# Designing a minibinder against the thiol-disulfide oxidoreductase YkuV

The target was the thiol-disulfide oxidoreductase YkuV from Oceanobacillus.

Target sequence: MQIYDILPDLSKIKALPGSNRSLLLSSGRPVLVIFWSVSCSSCSNFLKQLAEVPEIKSKRVVPILIHIYLDREQVSLSEIKNKLNQLHFDAVSLDDIDDRLAAVFQFRYVPALYLFDKQERLRFKQSGKSSTNLIEQRLKRLLNEK

Starting minibinder sequence: NEDGEPVIELDLPFFVDEFPAIERATVQRVLEEFVREEPGARQTQPDAFQLYGRQYERLMARLRAVRAAQ

In silico complex, binder last:
């Protein structure tokens, strides 16, 4: 996936229990797609920090969590749900069990971030962690853009 | 990754808006020079740049120096 590519259709990706898919119909707001795995030891603390970013918490930027499966391992939905509950991240959560989104995005490592503008164009992508201050600056920039 | 450094890619407006006192053409020239100098850094599109996290920090420091010299 390249800068300026359009946000793929997420409607056919399985939602995890308790997720409200109506948030996927957000027109006019930037979207932050976040790839993670229960098997990713560095994902939990980073995602907990992201959940507290004001622009994400308020839904001014729409967060979407996408769980992926590392190394073909078998992970139960109950394990994913338990880890997700520990994150306290109020977001739509999807399960990429068939690797459909992983094949489109082609991130190198998790956690991976993909930030789309108000017109659903990709403007920033990252593989790996960074400070949440830098992430917030990028969110603010797109919120202030026409 | 084992090295702990993120790989990032973002477009030119992310840099221009951070440095409003520097003209867009100057910001673009600094970025183009930087990626030519830096191993593994790339211009992926006319307005898009891929960097490692430490390269991003060095680029931002370079842009701050340009701003201070104006």
């Amino acid at each position: 996936m390249q800068i300026y590519d359009i946000l793929p259709d997420l409607s056919k990706i399985k939602a995890l229990p308790g997720s409200n898919r109506s948030l996927l119909l957000s027109s006019g707001r930037p979207v932050l797609v976040i790839f993670w795995s229960v098997s990713c030891s560095s994902c939990s603390n980073f995602l907990k920090q992201l959940a507290e970013v004001p622009e994400i918490k308020s839904k001014r930027v729409v967060p979407i969590l996408i769980h992926i499966y590392l190394d073909r391992e078998q992970v139960s939905l109950s394990e994913i749900k338990n880890k997700l509950n520990q994150l306290h991240f109020d977001a739509v959560s999807l399960d990429d069990i068939d690797d459909r989104l992983a094949a489109v995005f082609q991130f190198r490592y998790v956690p991976a971030l993909y930030l789309f503008d108000k017109q659903e164009r990709l403007r920033f992508k990252q593989s790996g962690k960074s400070s949440t201050n830098l992430i917030e600056q990028r969110l603010k920039r797109l919120l202030n853009e026409k | 990754n084992e090295d702990g450094e993120p790989v990032i890619e973002l477009d030119l407006p992310f840099f221009v808006d951070e440095f409003p006192a520097i003209e867009r053409a100057t910001v673009q020239r600094v970025l183009e020079e930087f990626v030519r100098e830096e191993p593994g850094a790339r211009q992926t599109q006319p307005d898009a740049f891929q960097l490692y996290g430490r390269q991003y920090e060095r680029l931002m420091a370079r842009l701050r120096a340009v701003r201070a010299a104006q």

All structures were computed rather than measured, and every verdict on binding is a prediction drawn from the modeled interface.

## 1. Leu10Asn, Asp11Glu and Gln45Met

Together, the binder mutations Leu10Asn, Asp11Glu and Gln45Met were expected to hurt binding badly. Asn10 gained a hydrogen bond to target Arg138 but put a polar group against target Phe124. The longer Glu11 kept the salt bridge to target Arg123, yet lost its backbone hydrogen bond there and lay near the target's like-charged Glu145. Met45 gave up glutamine's hydrogen bond to the backbone of target Ile3. Any of these could have contributed, and the starting sequence remained the working design.

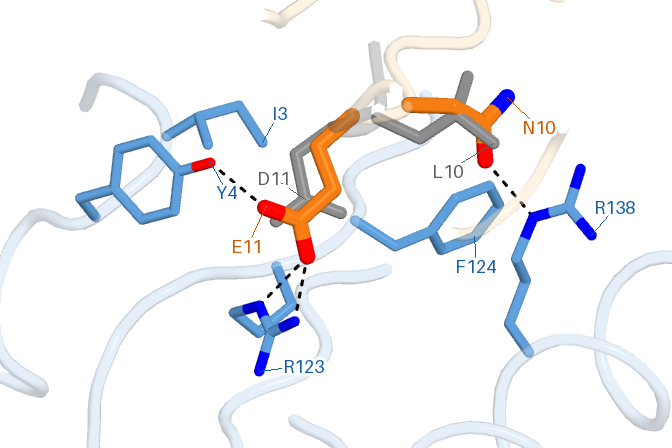
Asp11Glu and Leu10Asn near target Tyr4, Arg123, Phe124 and Arg138, with old side chains gray, new ones orange and target residues blue. Each close-up shows one of several predicted models, with close polar atoms joined by dashes; the text counts only contacts that most of the models share.

## 2. Pro6Thr

Pro6Thr was expected to help. In this binder loop, proline had rested against target Gln126, Gly128 and Lys129. Threonine still packed against Gln126 and Gly128 and added a hydrogen bond to the Lys129 backbone. Proline has no hydrogen-bond donor, so a compact polar residue probably suited this target loop better. The variant became the working design.

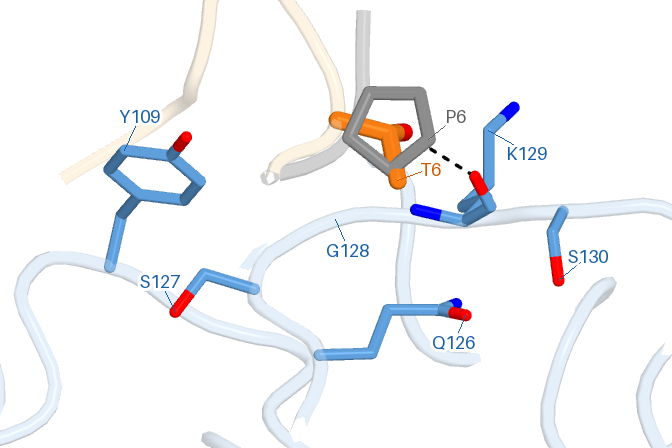
Pro6Thr beside target Gln126, Gly128 and Lys129.

## 3. Asp3Ala

Asp3Ala was expected to hurt. The binder's loop aspartate had only grazed target Val110 and Lys129, and alanine made no lasting contact. A weak attraction to the lysine may have been lost, but such faint contacts explained little. Asp3 stayed.

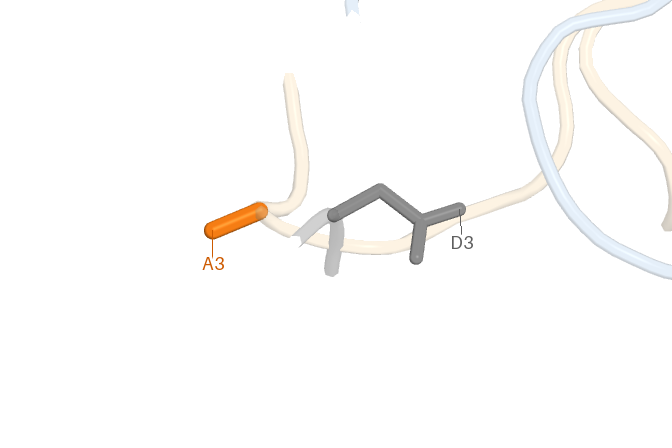
Asp3Ala, with the old binder laid onto the new pose and no target residue close enough to draw.

## 4. Gln50Arg

Gln50Arg, in the binder's third strand, was also expected to hurt and was dropped. Neither side chain touched the target consistently, so the contacts offered no explanation.

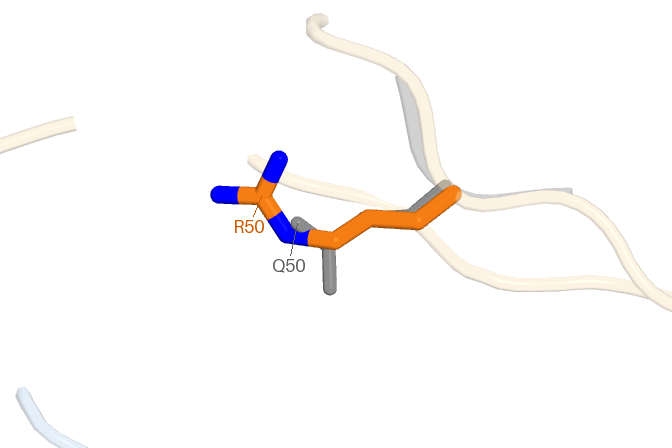
Gln50Arg, with no target residue close enough to draw.

## 5. Glu5Asn, Asp11Pro and Tyr56Ala

Combining Glu5Asn, Asp11Pro and Tyr56Ala was expected to hurt severely, and no reliable bound arrangement emerged. Glu5 had made a backbone hydrogen bond to target Tyr109, while Tyr56 had only brushed the target's helix. Asp11 had engaged target Tyr4 and Arg123. Proline removed its charge and could have distorted the binder's first strand, though its share of the damage was not isolated. All three were discarded.

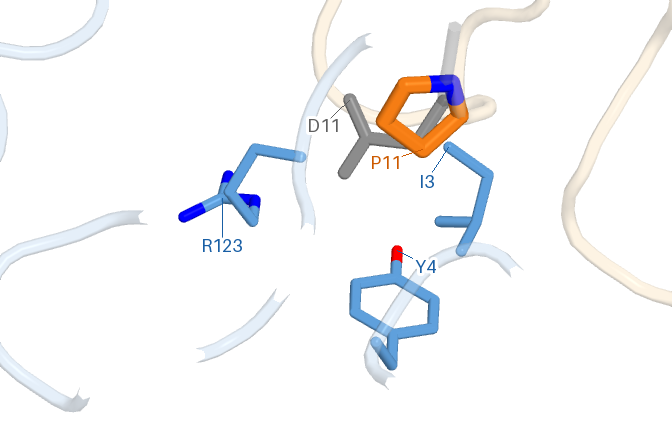
Asp11Pro near target Ile3, Tyr4 and Arg123.

## 6. Glu2Pro, Thr6Tyr and Glu9His

The variant carrying Glu2Pro, Thr6Tyr and Glu9His was expected to hurt. Binder position 2 had no steady contact before or after. Tyr6 reached farther, to target Ser130 and Leu134, but lost the hydrogen bond to the target's Lys129 backbone. His9 kept its backbone pairing with target Lys125 while losing the salt bridge. The added packing apparently did not repay the polar losses, and the working design stood.

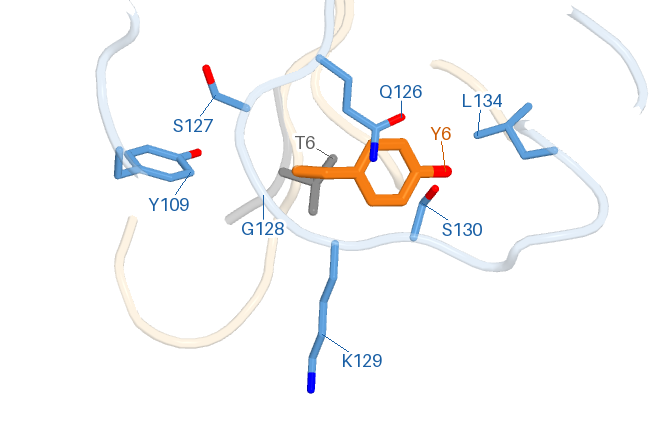
Thr6Tyr beside target Gln126, Gly128, Lys129, Ser130 and Leu134.

## 7. Glu5Leu, Glu9Ile and Asp17Glu

Glu5Leu, Glu9Ile and Asp17Glu were jointly expected to hurt a great deal. Leu5 lost the backbone hydrogen bond to target Tyr109. Ile9 still packed against target Ile3 and Lys125 but could not pair with the lysine's charge. In the binder's first helix, Glu17 lost aspartate's salt bridge to target Arg141 and approached target Glu145. Binder Glu18 took up a bridge to Arg141, evidently without making up the difference. None of the mutations was kept.

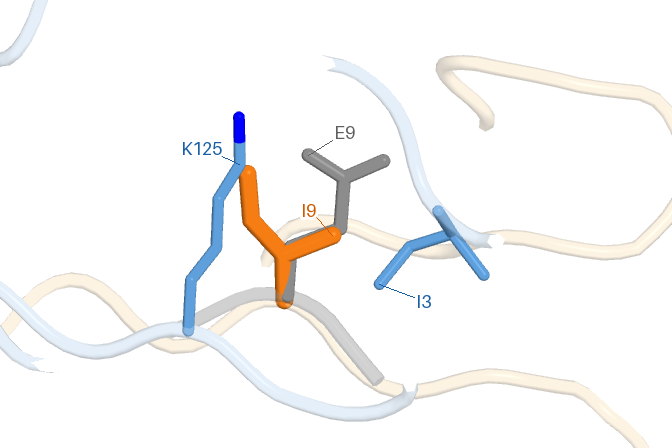
Glu9Ile against target Ile3 and Lys125.

## 8. Ile8Leu

Ile8Leu was expected to make little difference. Isoleucine, in the binder's first strand, had packed against target Phe124 and Gln126, whereas leucine retained only Phe124. Covering the aromatic ring with a hydrophobic side chain seemed to matter more than the exact shape. The working design kept Ile8.

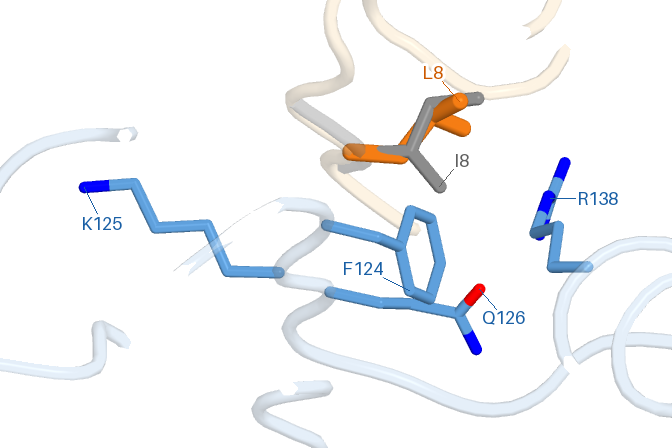
Ile8Leu beside target Phe124 and Gln126.

## 9. Asp11Leu

On its own, Asp11Leu was expected to hurt greatly, leaving no credible docked structure. Aspartate had packed against and hydrogen-bonded to target Tyr4 while forming a salt bridge with target Arg123. Leucine is similar in size but has a nonpolar side chain, which suggested that this site needed the carboxylate. Asp11 was retained.

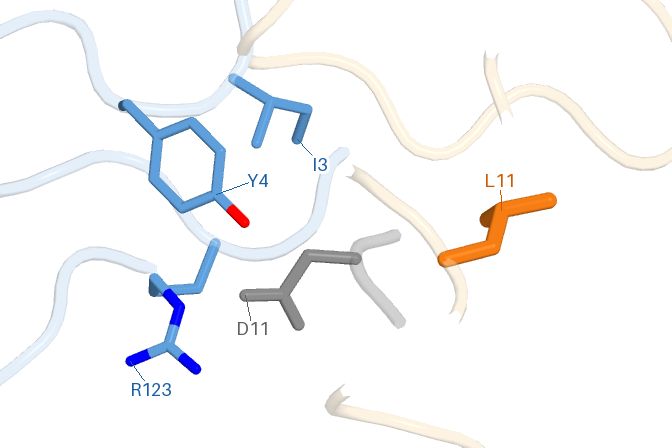
Asp11Leu near target Tyr4 and Arg123, with the variant laid onto the earlier design's pose.

## 10. Thr6Trp

Thr6Trp was expected to hurt. Like tyrosine before it, tryptophan spread across the target's loop to Ser130 and Leu134 but lacked threonine's hydrogen bond to the Lys129 backbone. With no other mutation present, this was cleaner evidence that extra bulk was a poor trade here. Thr6 stayed.

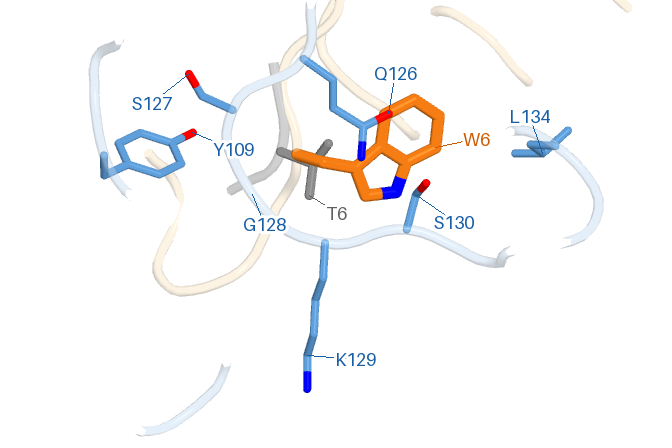
Thr6Trp beside target Gln126, Gly128, Lys129, Ser130 and Leu134.

## 11. Thr6Ser

Thr6Ser was expected to hurt sharply and was rejected. Although serine kept a hydroxyl, it only skimmed target Ser127, Gly128 and Lys129, losing both the packing and the hydrogen bond. Threonine's methyl group probably helped seat the residue and orient its polar groups. That would also fit the aromatic replacements, which kept their packing and fared less badly.

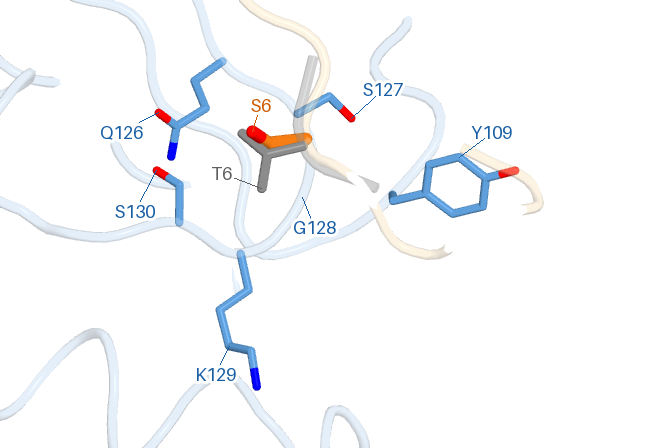
Thr6Ser beside target Ser127, Gly128 and Lys129.

## 12. Glu9Lys

The charge reversal Glu9Lys was expected to hurt heavily, and the binder could no longer be placed with confidence. Glutamate had packed against target Ile3 and bound target Lys125 through both its backbone and a salt bridge. Lysine would presumably repel that partner. As with histidine and isoleucine, the negative charge was gone, and Glu9 remained in the working design.

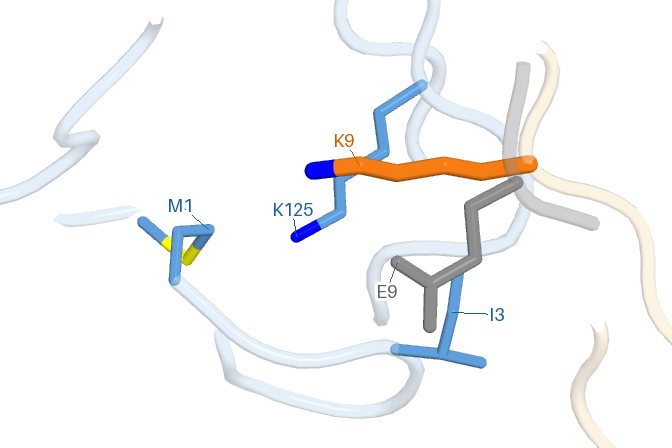
Glu9Lys near target Met1, Ile3 and Lys125, with the variant laid onto the earlier design's pose.

## 13. Asp11Ala

Asp11Ala was expected to hurt badly, again without a dependable bound structure, and was set aside. Alanine is unlikely to crowd its neighbors, so the loss of aspartate's interactions with target Tyr4 and Arg123 was a likelier cause than a clash.

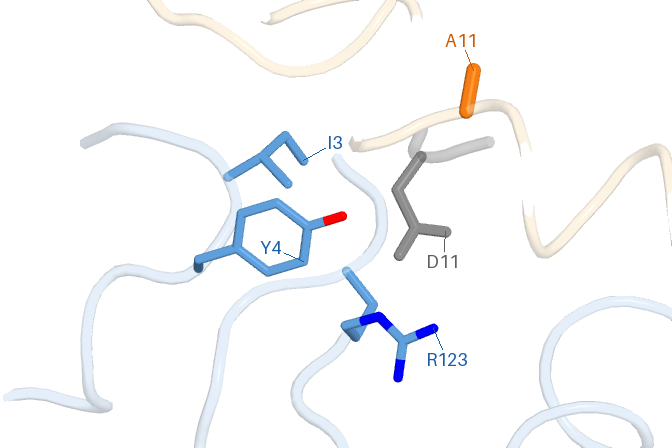
Asp11Ala near target Tyr4 and Arg123, with the variant laid onto the earlier design's pose.

## 14. Gln45Gly

Gln45Gly was expected to hurt substantially. From the binder's second strand, glutamine had hydrogen-bonded to the backbone of target Ile3, a bond also missing with methionine. Glycine made no stable contact and may have loosened the strand. Like charges also drew close, with binder Asp17 near target Glu145 and binder Arg42 near target Arg108. Gln45 was kept.

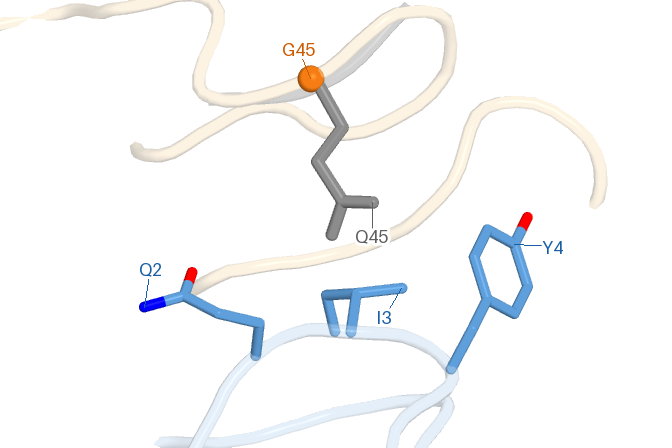
Gln45Gly near target Gln2, Ile3 and Tyr4.

## 15. Asp47Ile

Asp47Ile was expected to hurt. The binder's loop aspartate had scarcely reached target Tyr4, and isoleucine packed against it. Elsewhere, however, the salt bridge to target Arg141 passed from binder Asp17 to Glu18. The local contacts did not explain the decline, though that shift hinted at a wider rearrangement. The mutation was dropped.

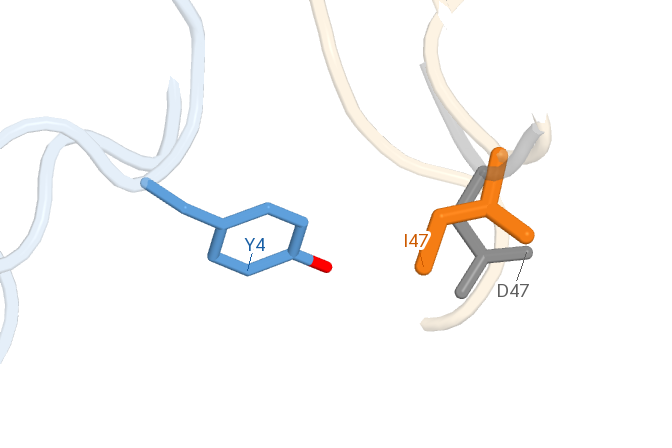
Asp47Ile beside target Tyr4.

## 16. Glu2Ala, Asp3Glu and Asp11Ser

Glu2Ala, Asp3Glu and Asp11Ser together were expected to hurt severely, yielding no trustworthy complex. Binder Glu2 and Asp3 had made little or no contact. Serine could not replace the salt bridge from Asp11 to target Arg123, making it the likeliest cause in light of the single mutations there. The working design still differed from the start only by Pro6Thr.

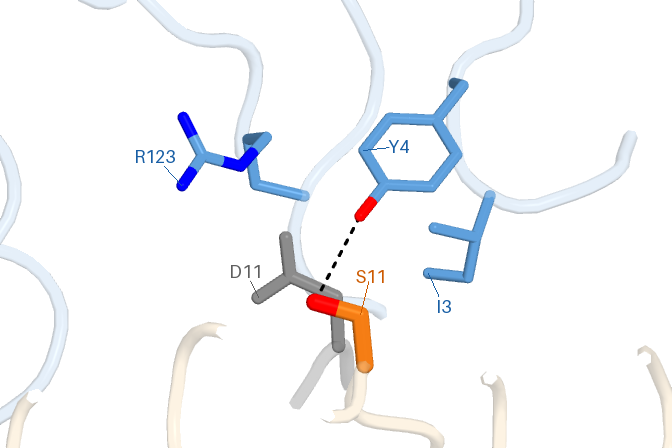
Asp11Ser near target Ile3, Tyr4 and Arg123.

## 17. Asp3Phe, Glu5Gly and Val7Ile

As a set, Asp3Phe, Glu5Gly and Val7Ile were expected to help. Where aspartate had made only glancing contacts, Phe3 packed against target Ser130 and the hydrophobic Leu134. Ile7 kept valine's backbone hydrogen bond to target Ser127, and its extra carbon came with new packing against target Arg108 and Tyr109. Gly5 lost the backbone hydrogen bond to Tyr109, though its flexibility may have let the binder's loop settle. No single mutation could be credited, and all three entered the working design.

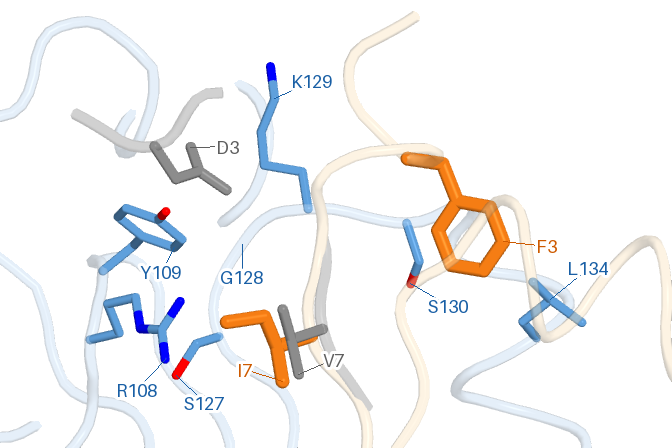
Val7Ile and Asp3Phe near target Arg108, Tyr109, Ser127, Ser130 and Leu134.

## 18. Phe3Tyr, Phe15Leu and Tyr56Phe

Phe3Tyr, Phe15Leu and Tyr56Phe were expected to hurt markedly in combination. Tyr3 lost phenylalanine's packing against target Ser130 and Leu134, perhaps because its hydroxyl fitted poorly there. Binder position 15 had no steady target contact, and position 56 stayed marginal, but both helix mutations might have disturbed the binder's own packing. The variant was not carried forward.

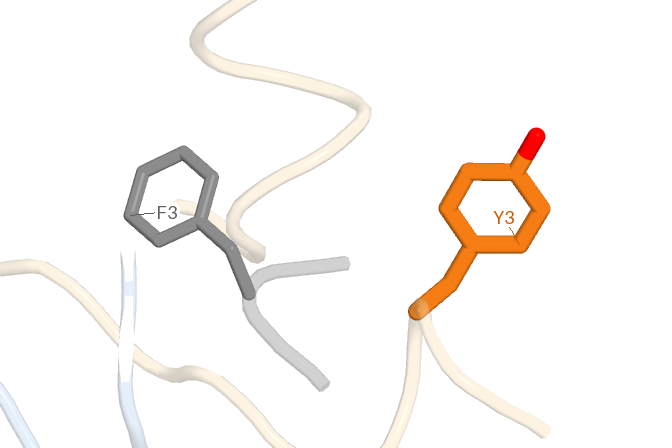
Phe3Tyr, with the old binder laid onto the new pose and no target residue close enough to draw.

## 19. Ile7Leu

Ile7Leu was expected to hurt. Leucine preserved the backbone hydrogen bond to target Ser127 but lost the packing against target Arg108 and Tyr109. Isoleucine branches nearer the backbone, which favors strands and probably directed its side chain toward those residues. Ile7 stayed.

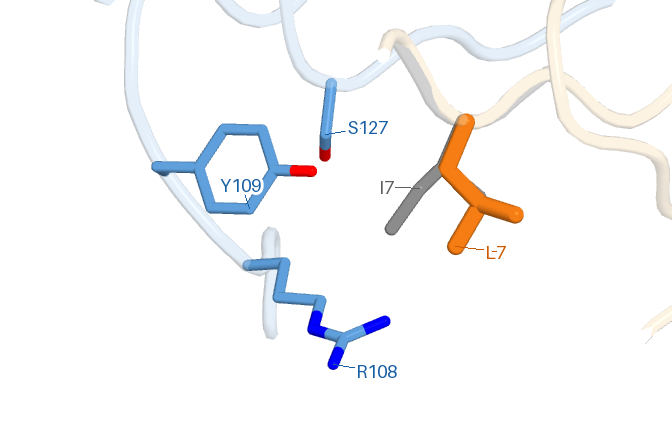
Ile7Leu beside target Arg108, Tyr109 and Ser127.

## What this target wants from a binder

The best design was variant 17, carrying Asp3Phe, Glu5Gly, Pro6Thr and Val7Ile. It had a confidently modeled interface and was predicted to bind far better than the starting sequence.

Final sequence: NEFGGTIIELDLPFFVDEFPAIERATVQRVLEEFVREEPGARQTQPDAFQLYGRQYERLMARLRAVRAAQ

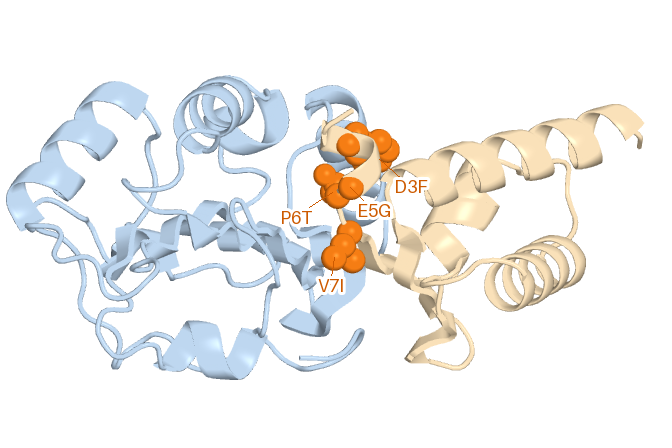
The final complex, with the target pale blue, the binder pale orange and side chains that differ from the start shown as orange spheres.

The predictions favored a binder strand paired with the target's strand at Lys125 and Ser127, carrying acidic side chains toward its basic residues. Binder Asp11 served target Tyr4 and Arg123, and binder Glu9 served target Lys125. Every variant that replaced either was predicted to bind worse, including the one with glutamate at 11. Between these and the loop, position 7 preferred isoleucine to leucine, while position 8 accepted either against target Phe124.

In the binder's loop, the predictions favored threonine at 6, combining compact packing with a hydrogen bond to the target's Lys129 backbone. Phenylalanine at 3 covered target Leu134, although it was never tested alone. Binder Leu10 lay against target Phe124, Phe14 packed between the target's strand and helix, and Asp17 paired with target Arg141. These contacts persisted from the start, but their individual value was not isolated.

The predictions argued against removing or reversing the charges at binder positions 9 and 11, placing serine or a large aromatic at 6, and cutting Gln45 back to glycine. Acidic groups near target Glu145 also recurred in poor variants. Added packing was generally not favored when it came at the cost of an established hydrogen bond or salt bridge at positions 6, 9 or 11.